The target is exonuclease SbcD from Enterobacteriaceae.

Target sequence: MPVTQPLAVIKGDLAAITAQLEQWRGVEQDPPVWLDIEITTEDYLHDIQRHIQALTEDLPVEVLLVRAAASSARKYCSTPSGRRSVN

Starting minibinder: MSKYSFLSSLSKRDLLMLRYFARRMLQDYKNGEGEEYVFYNNPEESPKFSPKLKRAFKYVFKNYKSLFNGEGDPEELEEIIKAIEEELKKR

Predicted structure:
């Protein structure tokens, strides 16, 4: 019962997420921590998946979700050209 | 005889992941927070997940998205979660 799959929810802009990930640097963690990442940045992050992958690939973590919160700058420019296509 | 028979082909690890996804989606819906989210690393497109888990996620996520166009039923997510829990009991 005490042995469960560890999971952490981390939230913030890319800098805050990077800082939070440091808690696992050089740590022996088995099984890896499952991460649910909520990004609140308003910056352009066209390659956010690649960035998160680079930040986490050497850590004892496994990224389950990378999501942008509703409070992002997207509210002012719902579906502006160039950032997001209509599916 | 269950529309959730695909759950029997998932590993215990995959079932635990799917349960987390479904519970998170239901929680977001009940909190009124899910409609405007943008997913950057959607599990259905992840190269790290098994094809069976990706298909299961796609089914759950489609039901979740339907909630926001008025065609879905949050009880379906609750039913899926219960089915996952029942499958986990067999393991």
């Amino acid at each position: 019962m005490p042995v469960t799959q560890p999971l952490a929810v981390i939230k913030g802009d890319l800098a805050a997420i990077t800082a939070q990930l440091e808690q696992w640097r050089g740590v022996e963690q088995d099984p890896p921590v499952w991460l649910d990442i909520e990004i609140t940045t308003e910056d352009y992050l066209h390659d956010i998946q690649r960035h998160i992958q680079a930040l986490t690939e050497d850590l004892p973590v496994e990224v389950l979700l990378v999501r942008a919160a509703a409070s992002s700058a997207r509210k002012y420019c719902s579906t502006p050209s160039g950032r997001r296509s209509v599916n | 005889m269950s529309k959730y028979s695909f759950l029997s082909s998932l590993s215990k690890r995959d079932l635990l992941m799917l349960r987390y996804f479904a519970r998170r989606m239901l929680q977001d819906y009940k909190n009124g927070e899910g409609e405007e989210y943008v997913f950057y690393n959607n599990p259905e497109e992840s190269p790290k997940f098994s094809p069976k888990l990706k298909r299961a996620f796609k089914y759950v996520f489609k039901n979740y998205k339907s909630l926001f166009n008025g065609e879905g039923d949050p009880e379906e997510l609750e039913e899926i979660i219960k089915a996952i829990e029942e499958e986990l009991k067999k393991r």

All structures and outcomes here were predicted by computation, and none was measured in an experiment.

## Round 1: F21Q

The F21Q form was predicted to perform better than the starting design. On the binder's second helix, F21 had rested against the target's L65. Glutamine kept that contact and added a hydrogen bond to the backbone of neighbouring L64, which a phenyl ring cannot make and which probably explains the gain. The binder's F57 also reached L65. This variant became the parent sequence.

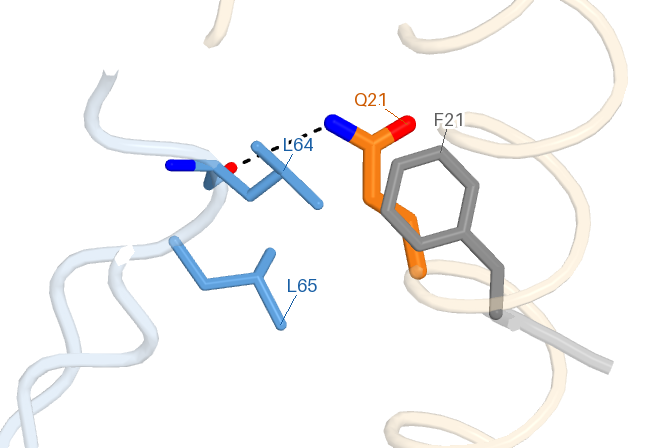
F21Q beside the target's L64 and L65, with the old side chain gray, the new one orange and target residues blue. Dashes in these pictures mark polar contacts in a single prediction; the text follows the consensus of the predictions, so the two can differ.

## Round 2: F39W and F57L

This variant seemed, in the model, to bind less strongly than the parent sequence and was dropped. Tryptophan on the binder's strand lay against the target's L65 and R67, more fully engaged than F39 had been, but the shorter leucine on the third helix lost hold of L65. The pose also shifted, and neither edit can be blamed alone.

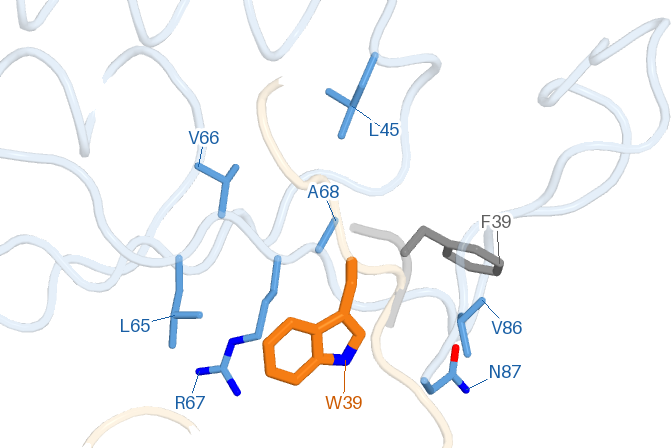
F39W with the target's L65, V66, R67 and A68.

## Round 3: L16H and G34L

These edits gave a worse predicted binder and were not kept. Histidine on the second helix still met the target's W34, though it is a more polar partner for an indole than leucine. The binder's loop position 34 made no steady contact either way, and its F57 slipped off the target's L65. The contacts leave the cause unclear.

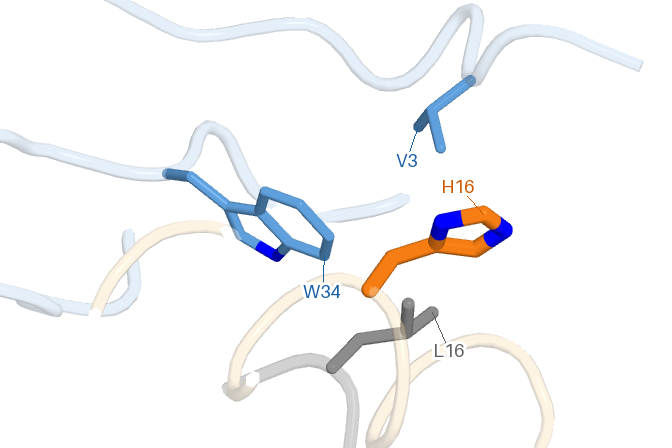
L16H near the target's V3 and W34.

## Round 4: Y20K and G34H

Here the prediction was for far worse binding, and the pair was discarded. The binder's Y20 had laid its ring against the target's L7, L64 and L65 while hydrogen-bonding to D36, whereas its G34 had no steady partner. The variant could not be placed reliably on the target, so its contacts are unknown. I suspect the loss of the ring, since lysine could suit an aspartate but would cover leucines poorly.

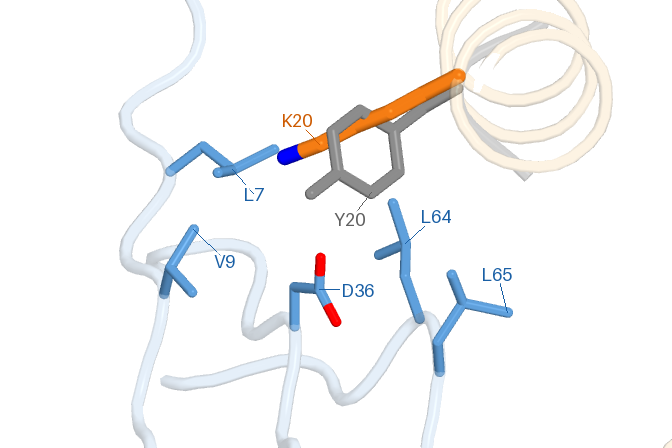
Y20K laid onto the earlier pose, with the target's L7, V9, D36, L64 and L65.

## Round 5: E35L and V38I

This form was predicted to perform on a par with the parent sequence, which stayed in place. In a shifted pose, the binder's loop residue 35 traded the target's R83 for A68 and A69. On the binder's strand, I38 met the target's I48 and Q49 and paired backbones with V66, where valine had only grazed R67 and A68. The binder's Y37 lost the target's A69, so gains and losses may have cancelled.

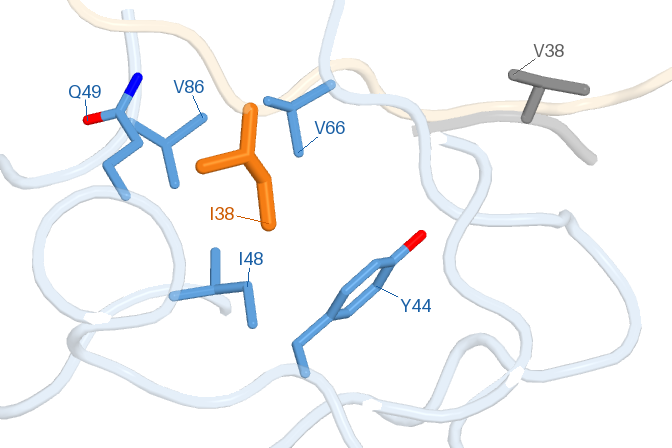
V38I with the target's Y44, I48, Q49 and V66, the old binder laid onto the new pose.

## Round 6: R24M and Y40N

The modelled variant bound far less strongly than the parent sequence and was rejected. From the second helix, R24 had formed salt bridges with the target's D36 and E38; uncharged methionine kept only the contact with L65. Loop position 40 touched the target lightly before and after. The binder also lost Q21's hydrogen bond and D28's salt bridge to the target's R67, so the damage appeared to centre on the helix's polar network.

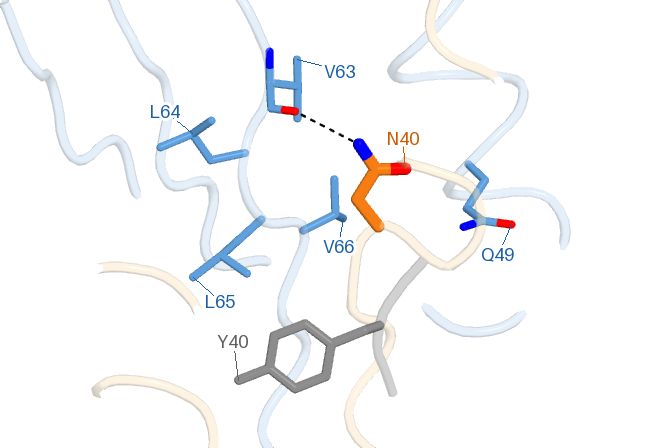
Y40N with the target's Q49 and V63 to V66, the old binder laid onto the new pose.

## Round 7: R24Y and G34E

The result was a worse predicted binder, also set aside. Tyrosine lay against the target's L65 and R67 and hydrogen-bonded to the latter, but the bridges to D36 and E38 were gone, as was the one from the binder's D28 to R67. The binder's E34 found no steady partner. Pairing with the target's acids seemed to outweigh the drawback of having R24 close to another arginine.

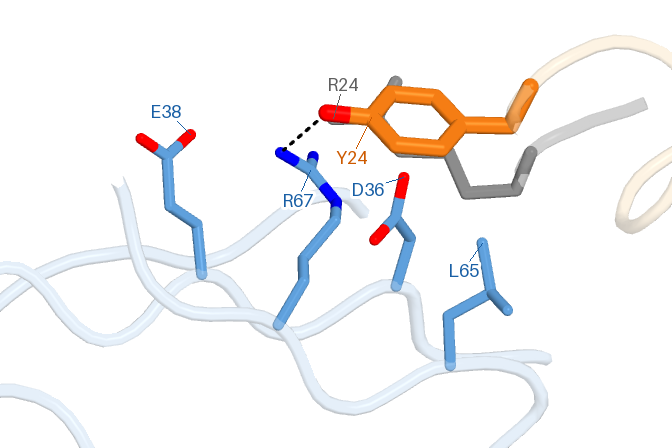
R24Y among the target's D36, E38, L65 and R67.

## Round 8: F39Y and Y40M

For this pair, predicted binding came out about the same, and the parent sequence was retained. The binder's Y39 settled against the target's L65 and R67. Its flexible M40 lay among the target's I48, V66, R67 and A68 and paired backbones with V66. Both old residues had made only glancing contact, and the structure does not explain why a fuller interface brought no benefit.

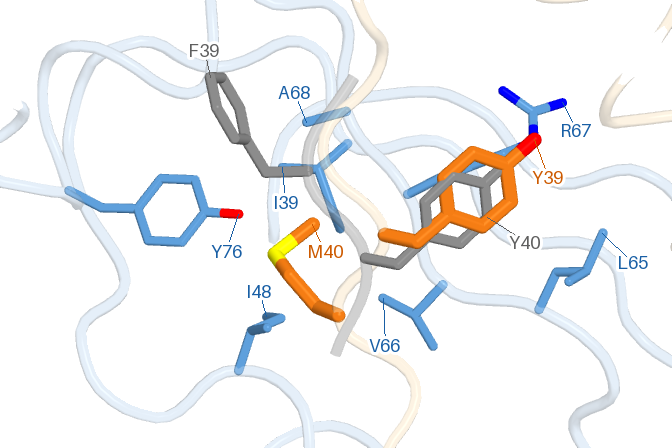
F39Y and Y40M with the target's I48 and L65 to A68.

## Round 9: R24M and F49I

This form was computed to perform far worse than the parent sequence and went no further. Methionine again gave up the salt bridges to the target's D36 and E38. In the binder's loop, F49 had covered the target's L64, while isoleucine only brushed V63. Both may have cost something, but every replacement of R24, though never tried alone, had accompanied a decline.

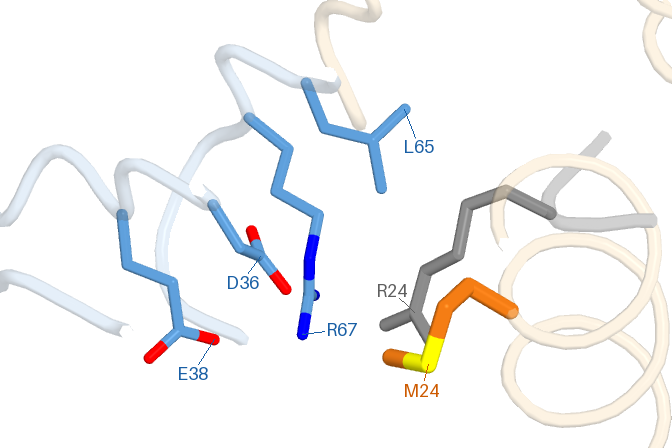
R24M with the target's D36, E38, L65 and R67.

## Round 10: R13E

The R13E variant appeared in the calculation to bind far less strongly than the parent sequence and was abandoned. R13, on the second helix, had formed a salt bridge with the target's E62. Glutamate merely grazed the target's W34, the pose moved, and the binder's L16, Y37 and F57 lost contacts. The charge reversal probably turned attraction to E62 into repulsion.

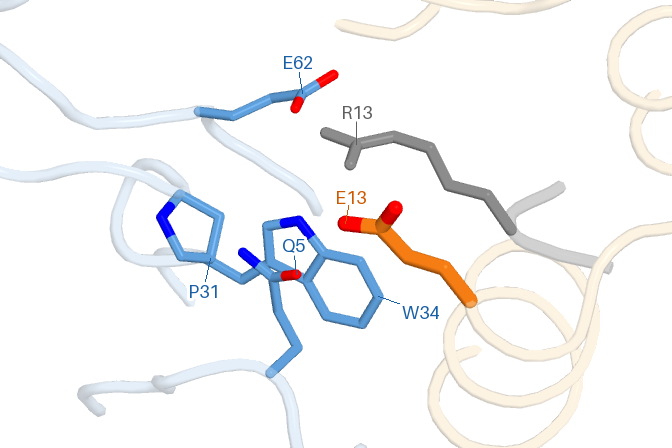
R13E with the target's Q5, P31, W34 and E62.

## Round 11: M17K and Y40I

These edits made a better predicted binder, which became the parent sequence. On the second helix, lysine preserved methionine's contacts with the target's W34 and L64 and added a salt bridge to E62. A long hydrocarbon stem with a charged tip suits such a mixed patch. The binder's I40 only skimmed the target's V66, and in the shifted pose its R13 hydrogen-bonded to the target's Q5. K17 looks the likelier contributor, though it was not tested separately.

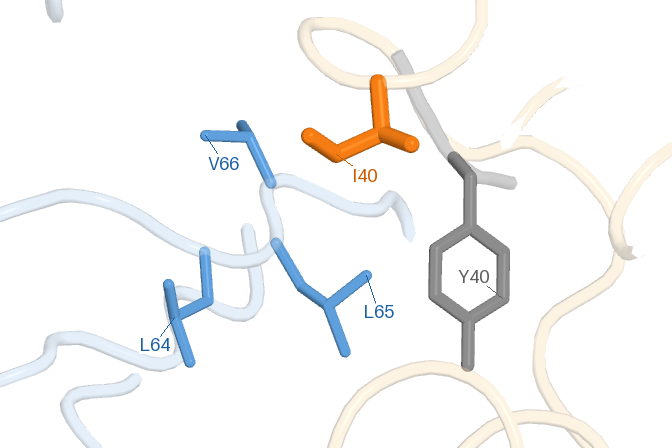
Y40I with the target's L64, L65 and V66, the old binder laid onto the new pose.

## Round 12: E33R and K65M

Here the model showed binding about the same, so neither edit was carried on. Arginine gave the binder's previously unengaged loop position 33 a salt bridge to the target's E38, while position 65 on its third helix had no steady contact before or after. The pose shifted and other contacts formed, with no evident payoff; an exposed salt bridge may barely repay the cost of shedding water.

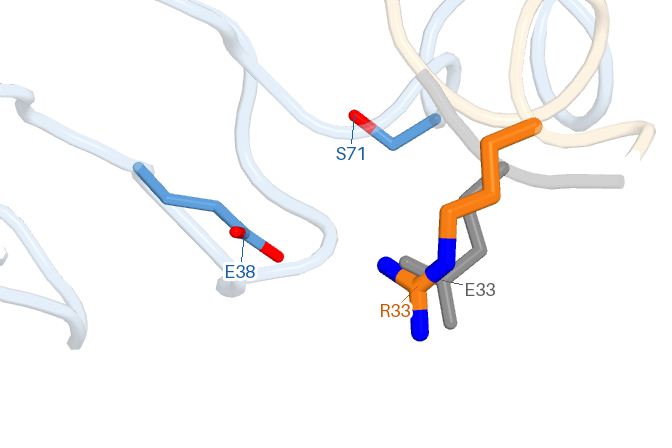
E33R near the target's E38 and S71.

## Round 13: Q21Y

The Q21Y form was predicted to perform worse than the parent sequence, and glutamine stayed. Tyrosine still touched the target's L65 but lost the hydrogen bond to the L64 backbone. The pose shifted, and the binder's Y20 came off L65. Glutamine had now outdone both phenylalanine and tyrosine, suggesting that a well-placed amide matters more here than a ring.

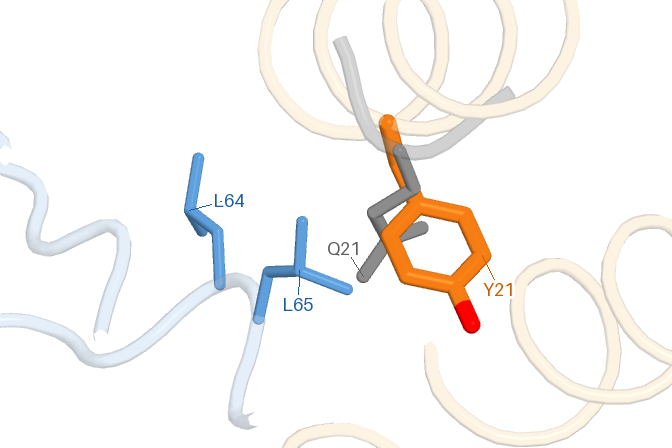
Q21Y beside the target's L64 and L65.

## Round 14: Y20L and F68M

This variant seemed, by prediction, to bind less strongly than the parent sequence and was left behind. Leucine only brushed the target's L7, W34, L64 and L65 and could not reproduce tyrosine's hydrogen bond to D36. Position 68, on the binder's third helix, had no steady target contact either way. Together with round 4, this suggested that position 20 needs both nonpolar bulk and a polar tip.

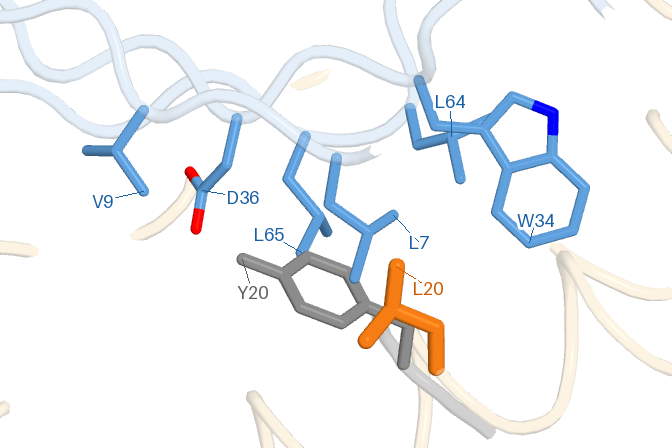
Y20L with the target's L7, W34, D36, L64 and L65.

## Round 15: V38I and N42V

The outcome was a better predicted binder, adopted as the parent sequence. As the pose shifted, the binder's residue 38 moved its backbone pairing from the target's V66 to A68 and touched A73. In the following loop, V42 exchanged a backbone hydrogen bond to the target's Q49 for side-chain contacts with Q49, I52 and V66, a largely nonpolar patch suited to valine. The binder's R13 lost its bridge to the target's E62. The V38I pair in round 5 had been neutral, so the gain may reflect N42V or the combination.

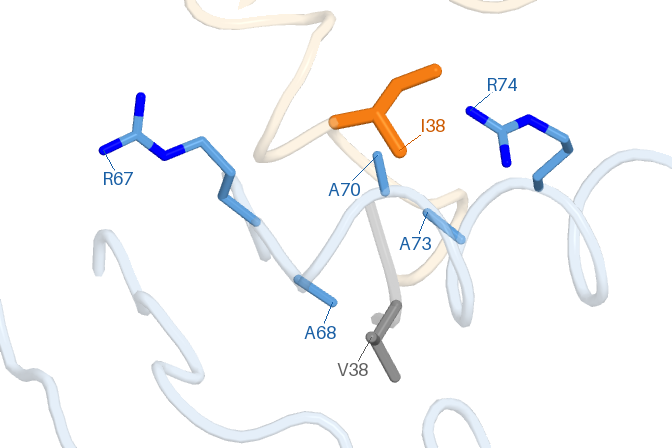
V38I with the target's R67, A68, A70 and A73, the old binder laid onto the new pose.

## Round 16: F39V and K65M

With these edits, predicted binding improved, and both entered the parent sequence. Valine at the binder's position 39 kept the target's L65 but let go of R67, and the binder's residue 65 lost its contact with the target's C77. Nearby, the binder's I40 gained the target's Q49, and its V42 gained V63. A small, strand-favouring valine may have let this segment seat better, although the edits were not separated.

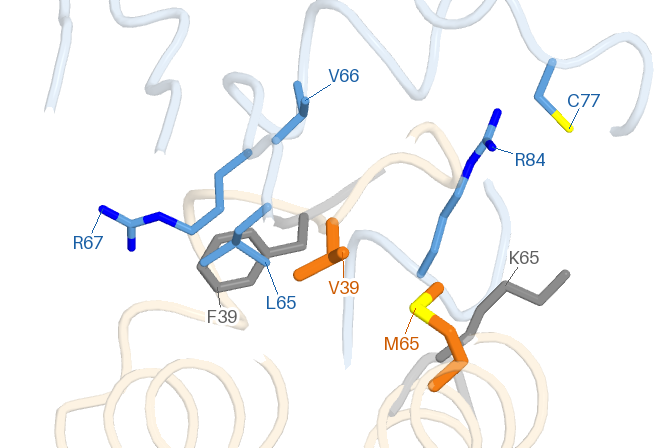
F39V and K65M with the target's L65, V66, R67 and C77.

## Round 17: R13K and E36K

This form was computed to perform on a par with the parent sequence, which was kept. The binder's K13 stayed positive but lost the hydrogen bond to the target's Q5, only grazing W34. The binder's loop residue 36 lost its backbone pairing with the target's A70, and its E33 lost a salt bridge to the target's R67. These interactions appeared to be dispensable.

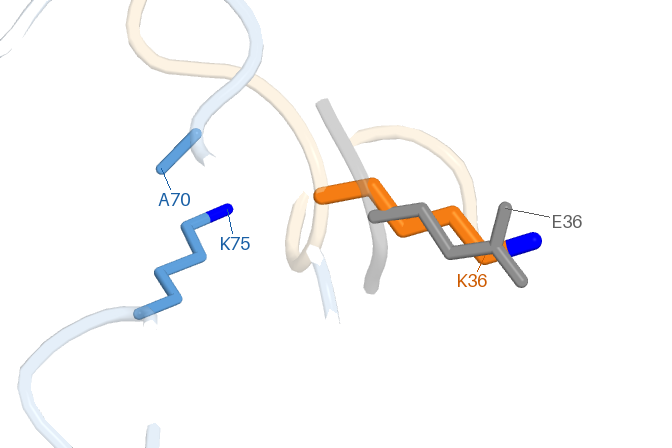
E36K near the target's A70 and K75.

## Round 18: R13E and K48G

The modelled variant bound far less strongly than the parent sequence and was discarded. The binder's E13 lost the hydrogen bond to the target's Q5 and sat near its like-charged E62. In the binder's loop, K48 had hydrogen-bonded to the backbone of the target's T56, L59 and V61; glycine has no side chain to do so. The pose shifted as well. Since R13E alone had been damaging, K48G's share is unknown.

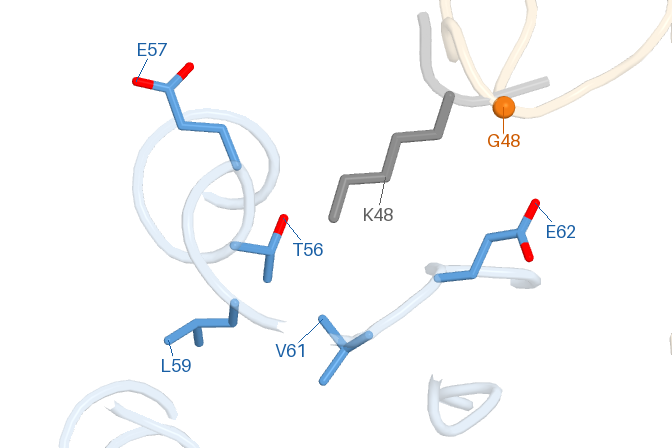
K48G with the target's T56, E57, L59, V61 and E62.

## What the target wants

The best design came from round 16 and was predicted to bind far better than the start, with a confidently modelled interface. It carried M17K, F21Q, V38I, F39V, Y40I, N42V and K65M.

Final sequence: MSKYSFLSSLSKRDLLKLRYQARRMLQDYKNGEGEEYIVINVPEESPKFSPKLKRAFKYVFKNYMSLFNGEGDPEELEEIIKAIEEELKKR

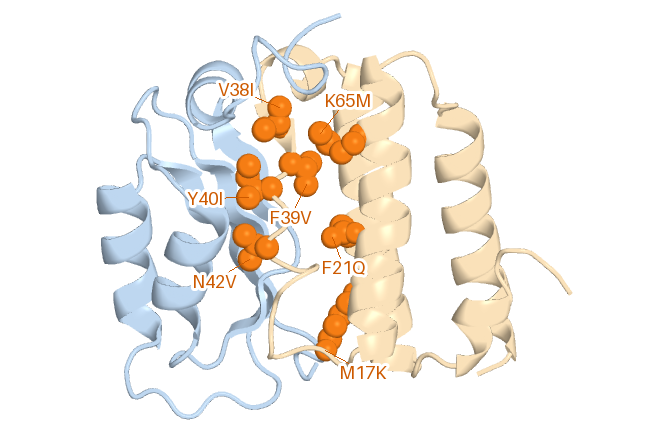
The final complex, with the target pale blue, the binder pale orange and the side chains changed from the start as orange spheres.

The predictions favour a binder helix that matches the target's mix of acidic and nonpolar residues. That means arginine or lysine at binder position 13, lysine at 17 to span the target's W34, L64 and E62, and arginine at 24 facing the target's D36. They also favour tyrosine at binder position 20, covering the target's L7 and L64 while bonding to D36, and glutamine at 21 for the L64 backbone.

Along the binder's strand and the next loop, they favour branched nonpolar residues at 38, 39, 40 and 42, with backbone pairing to the target's V66 and A68, though these edits were only tested in pairs. The binder's F49 and K48 seem worth keeping, on weaker evidence.

The predictions argue against an acid at binder position 13, an uncharged residue at 24, loss of the tyrosine at 20 and a ring at 21. Extra contacts alone did not reliably improve predicted binding.